# Designing a minibinder for a terminase small subunit

The surface this binder covers is mostly helical, with nonpolar side chains set among polar and charged ones. It belongs to the terminase small subunit of an unclassified Mesorhizobium.

Target sequence, possibly a single domain: MTEIATPLADPVLPPVLAELLPINGILSALNPRQRIFIASYYSNGRNAAQAARDAGYASDGGSLAKNSGYALLHRRPKITAAVQRIDRILAHRFQNAFARSMDGDPHGSAVMSEVYPLLPKDMRP

Starting binder, 64 residues forming two helices joined by a long loop: MTKEEKEKLKEHLETAKRLNKEFPGVAGNYPPPTKNSTPEQKRKFRESFEEFQKKLDKGEELLS

Predicted complex (target, then binder):
């Protein structure tokens, strides 16, 4: 087996997201700091301030990182576009899993449970 | 069904309704492919997603 040794492991996304091939394309357009921001954001409950700190966008303590997280989500085009595209893929995956669940497929229910916490907060009642 | 399962289903149904409103036309006939997906599964998703993306872009033009 030929494994590619990387100097640093890629940022870790939740498995339900990381397994999807379209995500690889989205991440490949980002620089390493942007990838860390995205991975942290989707792993920490969509906490942009903490994701900004994890990726090194904030030099120190809390309130500046919150502003950096907001700015990254709304005014950094590559990050904004990545989040929009990932959210569309998550929505698609949730809807497909919902349809499978209504057909009685227990895999659909499992996928919904894994995707639900990754969705935008205003999509969850 | 248990009470917990009924409440979870109700939450998921409401989420599905909100997603349909926010992302119209995201009817998922084909799941996003994984490393284990066949070339045909990858192609079907790509074509379906590209059609969705075209519809979304056209709608954005009409709203601008």
């Amino acid at each position: 087996m030929t494994e590619i040794a990387t100097p640093l492991a890629d940022p870790v996304l939740p498995p339900v997201l990381a397994e999807l091939l379209p995500i690889n394309g989205i991440l490949s357009a980002l620089n390493p700091r942007q990838r860390i921001f995205i991975a942290s954001y989707y792993s920490n409950g969509r906490n942009a301030a903490q994701a900004a700190r994890d990726a090194g966008y904030a030099s120190d303590g809390g309130s500046l990182a919150k502003n950096s997280g907001y700015a990254l989500l709304h005014r950094r085009p590559k990050i904004t576009a990545a989040v929009q595209r990932i959210d569309r893929i998550l929505a698609h995956r949730f809807q497909n899993a919902f349809a499978r669940s209504m057909d009685g497929d227990p895999h659909g229910s499992a996928v919904m449970s894994e995707v639900y916490p990754l969705l935008p907060k205003d999509m969850r009642p | 069904m248990t009470k917990e399962e009924k409440e979870k289903l109700k939450e998921h149904l409401e989420t599905a309704k909100r997603l349909n409103k926010e992302f119209p036309g995201v009817a998922g006939n084909y799941p996003p492919p994984t490393k284990n997906s066949t070339p045909e599964q990858k192609r079907k998703f790509r074509e379906s997603f590209e059609e969705f993306q075209k519809k979304l872009d056209k709608g954005e033009e009409l709203l601008s």

Nothing here was measured in a laboratory: all structures and effects on binding are a model's predictions. Each step edits the best design so far and is compared with it.

## The proline loop and the first helix

What does P31I+P33V do to the binder?

Prediction: It ranks far worse. In the starting design, binder Pro31 rests on target Asn96, while binder Pro33 touches target Pro22 and shares a backbone hydrogen bond with target Leu21. The variant cannot be placed reliably on the target, perhaps because the prolines help hold the loop in shape.

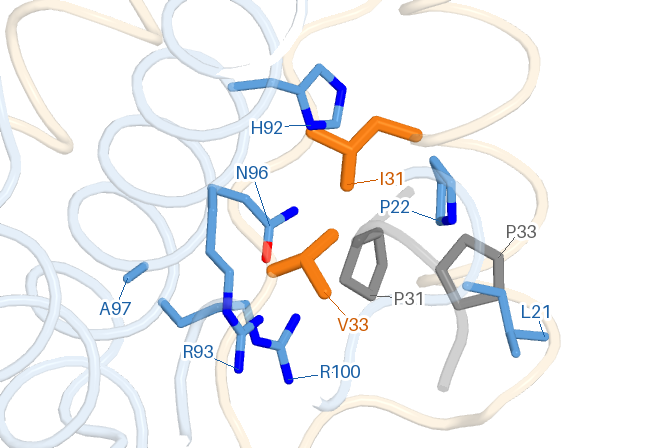
P31I+P33V overlaid on the earlier pose, with old side chains gray, new ones orange and target residues, including Leu21, Pro22 and Asn96, blue. Each close-up shows one of several predicted models, with close polar atoms joined by dashes; the text counts only contacts that most of the models share.

How does L19V+P33M fare?

Prediction: The modelled interaction gets much weaker, with no dependable pose. Binder Leu19 normally nestles among target Ala91, Phe94, Gln95, Leu119 and Met123. Valine may be too short for that space, but the loop edit could also be responsible.

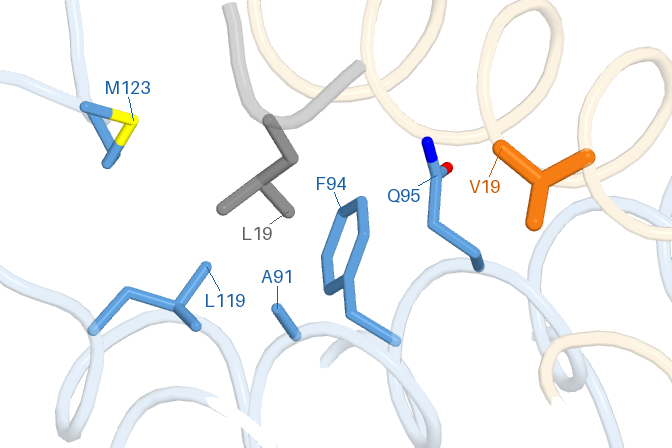
L19V overlaid on the earlier pose, among target Ala91, Phe94, Leu119 and Met123.

What happens with T15M+P33V?

Prediction: It scores far below the starting design. Binder Thr15 lies against target Phe94 and Tyr116 and hydrogen-bonds to the Met123 backbone. Methionine lacks threonine's hydroxyl, but the variant's placement is uncertain and the two edits cannot be separated.

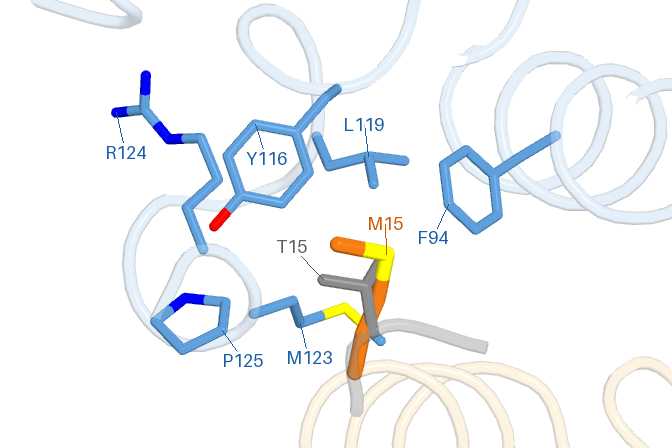
T15M beside target Phe94, Tyr116 and Met123.

Where does P32I+P33V rank?

Prediction: Far worse, again without a trustworthy pose. Binder Pro32 originally touches target Leu20 and Arg93. Isoleucine and valine are nonpolar, but neither restrains the backbone as a proline ring does.

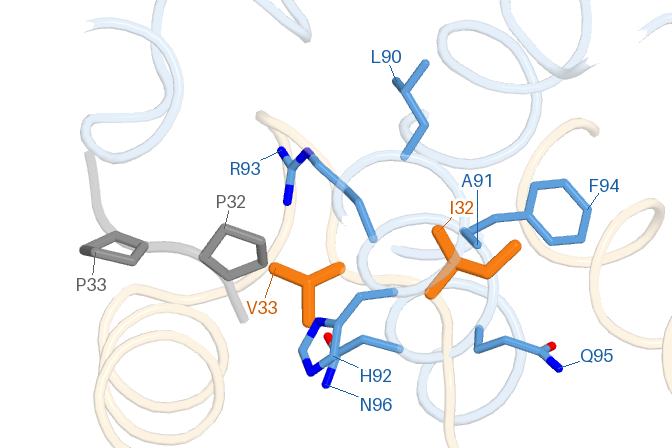
P32I+P33V overlaid on the earlier pose, near target His92, Arg93 and Asn96.

What does P33S do alone?

Prediction: This edit is predicted to weaken binding greatly, and no reliable pose emerges. Serine keeps the backbone carbonyl that could bond to target Leu21, so proline's shape is probably what matters. Losing binder Pro33 might therefore explain all the preceding steps, leaving their other edits unjudged.

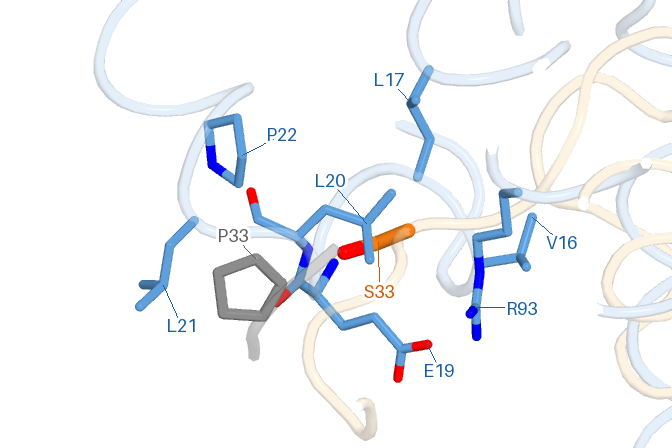
P33S overlaid on the earlier pose, near target Leu20, Leu21 and Pro22.

How does the first helix respond to L13I+A16G?

Prediction: Computed affinity decreases sharply, so the starting design stays. Binder Leu13 and Ala16 both touch target Phe98, and the alanine's backbone hydrogen-bonds to target Gln95. The variant has no clear placement. Both new residues favor helices less than those they replace, which may unsettle this face.

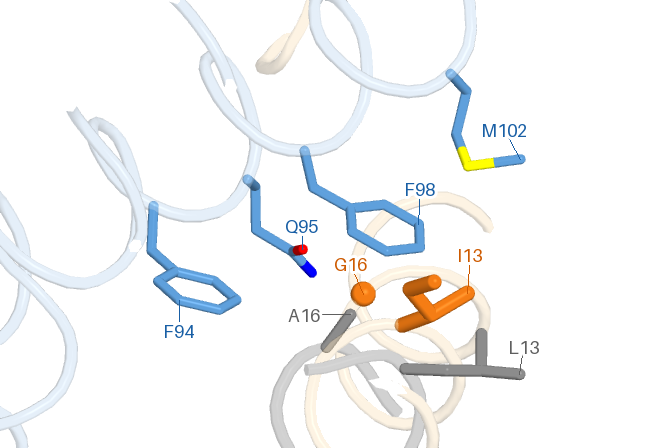
L13I+A16G overlaid on the earlier pose, facing target Gln95 and Phe98.

## The flanks of the first helix's contact patch

What follows from H12Q+E22K?

Prediction: The design ranks better, and both edits are carried forward. Binder Gln12 keeps histidine's contacts with target Phe94 and Met112 but trades Tyr116 for Phe98. Binder Lys22 touches target Met123, as glutamate did. Elsewhere, binder Leu9, Val26 and Pro32 reach target Met102, Arg88 and Phe98, respectively. Flexible glutamine may fit better, or lysine may suit the nearby acidic target Asp122.

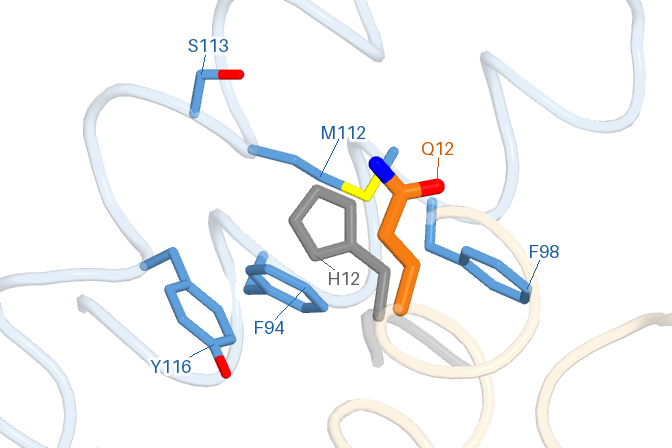
H12Q among target Phe94, Phe98, Met112 and Tyr116.

What is the effect of E11I+F23Y?

Prediction: The modelled interaction gets much stronger, making this the best design so far. Binder Glu11 only grazed target Tyr116 and Pro125, whereas Ile11 settles against both, plausibly because a nonpolar side chain suits their rings. Binder Tyr23 retains phenylalanine's contacts with target Asp87, Arg88 and Ala91.

The pose also shifts. Binder Lys8 and Gln12 gain hydrogen bonds to target Ser109, and binder Asn29 to target His92. Binder Thr15 loses its bond to target Met123, while binder Pro32 and Pro33 leave target Phe98 and Ala99. Neither edit can take sole credit.

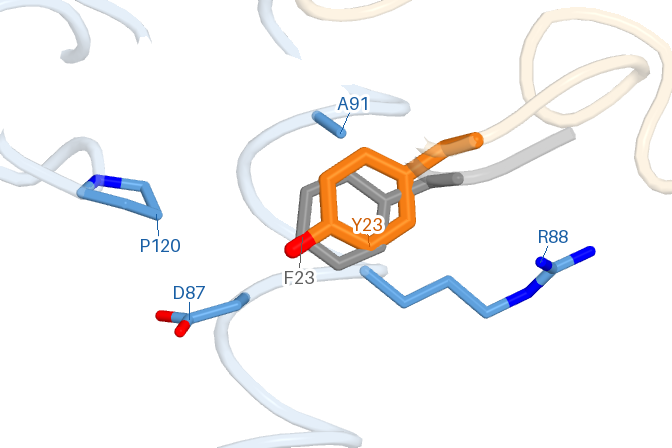
F23Y beside target Asp87, Arg88 and Ala91.

## The second helix and the central patch

How does K55E+L56Q compare?

Prediction: It scores far below the best design so far. Binder Lys55 forms a salt bridge with target Asp103 and lies along Phe98, Ala99 and Met102. Glutamate loses the Met102 contact and puts negative charge beside Asp103. Binder Gln56 also keeps little of leucine's contact with target Phe98. Repulsion and poorer packing may both contribute.

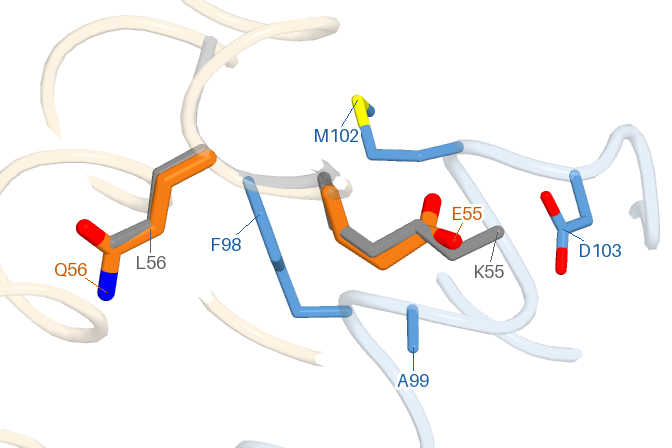
K55E+L56Q facing target Phe98, Met102 and Asp103.

What does adding a methyl group through G59A do?

Prediction: The edit is predicted to strengthen binding and is kept. Binder Gly59 merely brushed target Met102, while Ala59 rests on target Phe98. Binder Val26 gains target Gln95, although binder Leu13 and Leu62 ease away from target Phe98 and Met102, respectively. The benefit probably comes from the new packing, alanine's preference for helices, or both.

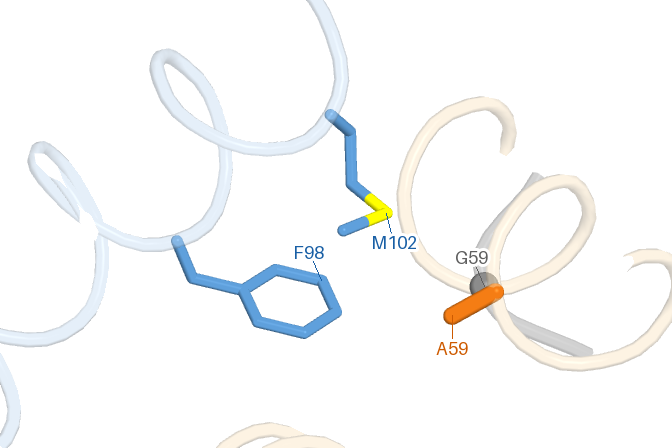
G59A beside target Phe98 and Met102.

What about L19A+F52V?

Prediction: Expected affinity decreases steeply. Binder Ala19 still touches target Ala91 and Gln95 but no longer reaches Phe94, Leu119 or Met123. Binder Phe52 covered target Gln95, Phe98 and Ala99, whereas valine only skims Gln95. Hydrogen bonds from binder Gln12 and Ala16 disappear, and a new salt bridge between binder Lys22 and target Asp122 does not compensate. Lost nonpolar packing is a likely cause.

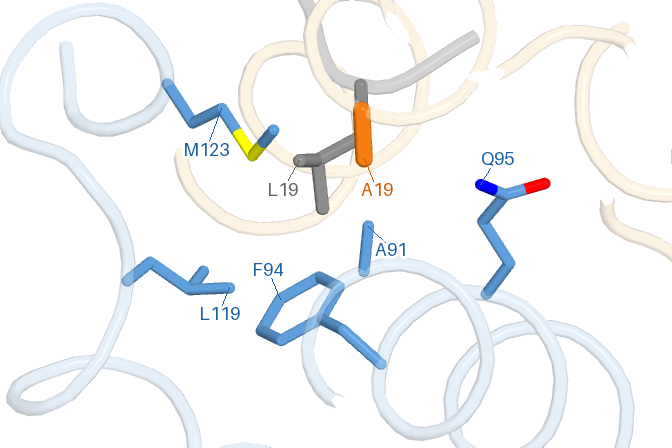
L19A among target Ala91, Phe94, Gln95, Leu119 and Met123.

Does K58A move the ranking?

Prediction: It ranks about the same and is not kept. Binder Lys58 leans on target Met102 and hydrogen-bonds to its backbone, while alanine hardly reaches it. Binder Ala59 picks up contact with that methionine, which may offset the loss.

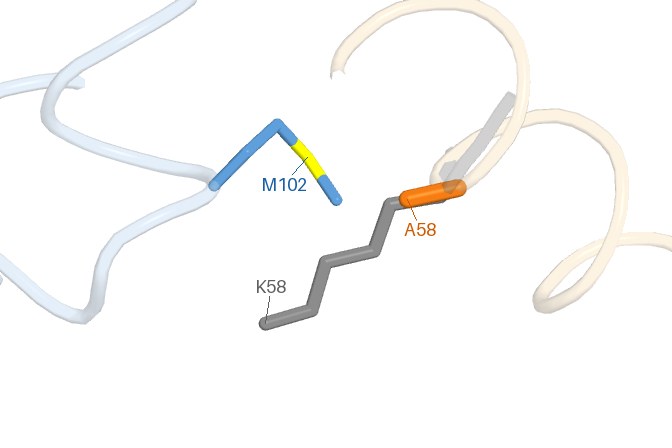
K58A next to target Met102.

## Around the rim and across the center

What comes of K8Q+Y23E?

Prediction: Computed affinity is essentially unchanged, and neither edit is retained. Binder Gln8 hydrogen-bonds to target Ser109 just as lysine did. Binder Glu23 gives up tyrosine's contacts with target Asp87 and Ala91 but forms a salt bridge with Arg88, possibly an even trade.

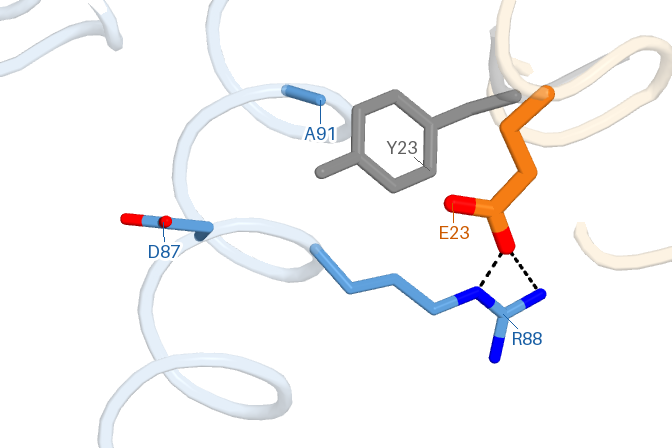
Y23E beside target Asp87, Arg88 and Ala91.

How does L9I+F52E turn out?

Prediction: It scores about level, so the best design so far stays. Binder Leu9 had only a glancing contact with target Met102, and neither new residue touches the target steadily. Binder Ala59 and Leu62 gain contact with target Met102, and binder Thr15 regains its hydrogen bond. Binder Phe52 thus looks dispensable, suggesting that L19A was the costlier half of L19A+F52V.

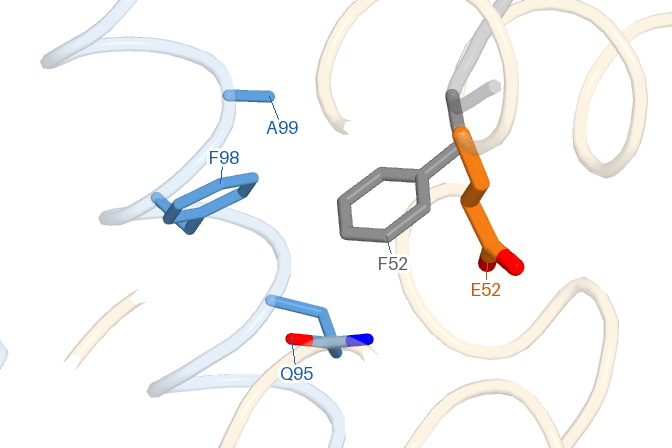
F52E near target Gln95, Phe98 and Ala99.

Which way does I11L+L62D go?

Prediction: The modelled interaction gets weaker. Binder Leu11 keeps isoleucine's contact with target Pro125 but loses Tyr116. Binder position 62 scarcely meets target Met102 before or after, though binder Lys58 loses its hydrogen bond there. Either reduced packing or aspartate's poor fit in helices could be responsible.

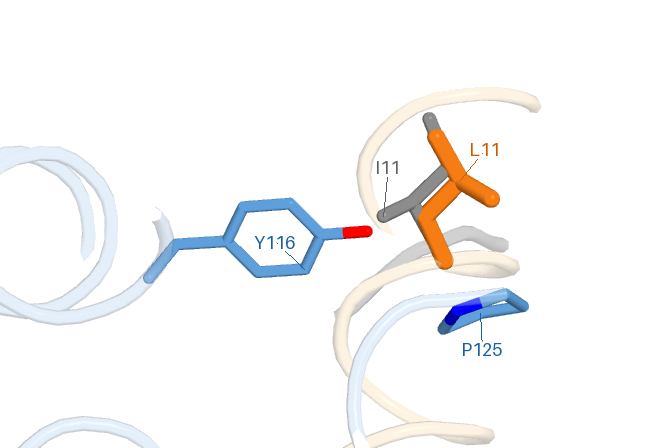
I11L beside target Tyr116 and Pro125.

What results from L19K+Y23E?

Prediction: It ranks far worse, and no credible pose is found. Because Y23E was tolerated alongside K8Q, suspicion falls on L19K. It would put a charge where leucine meets the nonpolar target residues Phe94, Leu119 and Met123.

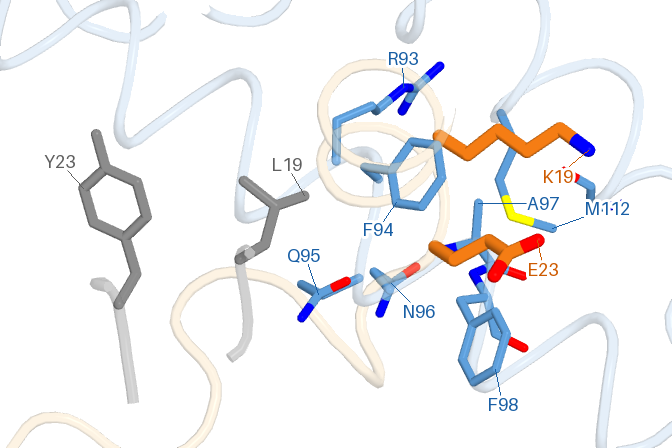
L19K+Y23E overlaid on the earlier pose, with target Phe94, Gln95, Phe98 and Met112.

## The whole interface

The overall best design carries E11I+H12Q+E22K+F23Y+G59A. It ranks far better than the start, and its interface is predicted with confidence.

Final sequence: MTKEEKEKLKIQLETAKRLNKKYPGVAGNYPPPTKNSTPEQKRKFRESFEEFQKKLDKAEELLS

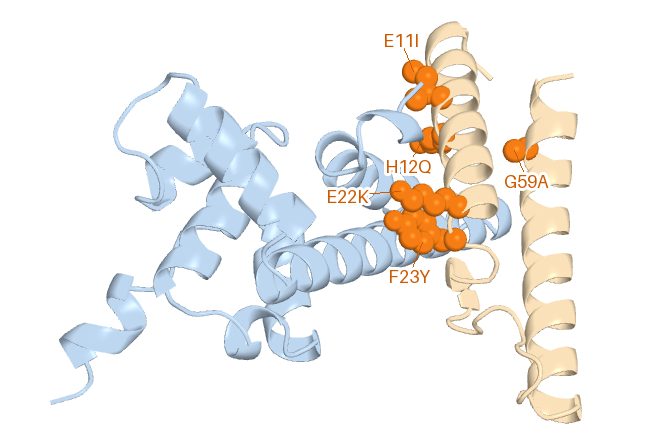
The final complex, with the target pale blue, the binder pale orange and side chains that differ from the start as orange spheres.

The predictions favor a first helix with leucine at binder position 19, against target Phe94, Leu119 and Met123. They also favor binder Ile11 on target Tyr116 and Pro125, and binder Gln12 by target Ser109, though these arrived with Tyr23 and Lys22, respectively. On the second helix, they favor binder Leu56 and Ala59 against target Phe98, with a positive side chain at binder position 55 facing target Asp103.

Binder positions 8, 9, 23, 52 and 58 tolerate the replacements tried. The predictions argue against a smaller or charged residue at 19, an acid at 55 and glycine at 16, although each was tested alongside another edit. They also favor keeping binder Pro33, whose replacement was costly in the starting design even though it makes no steady target contact in the final one.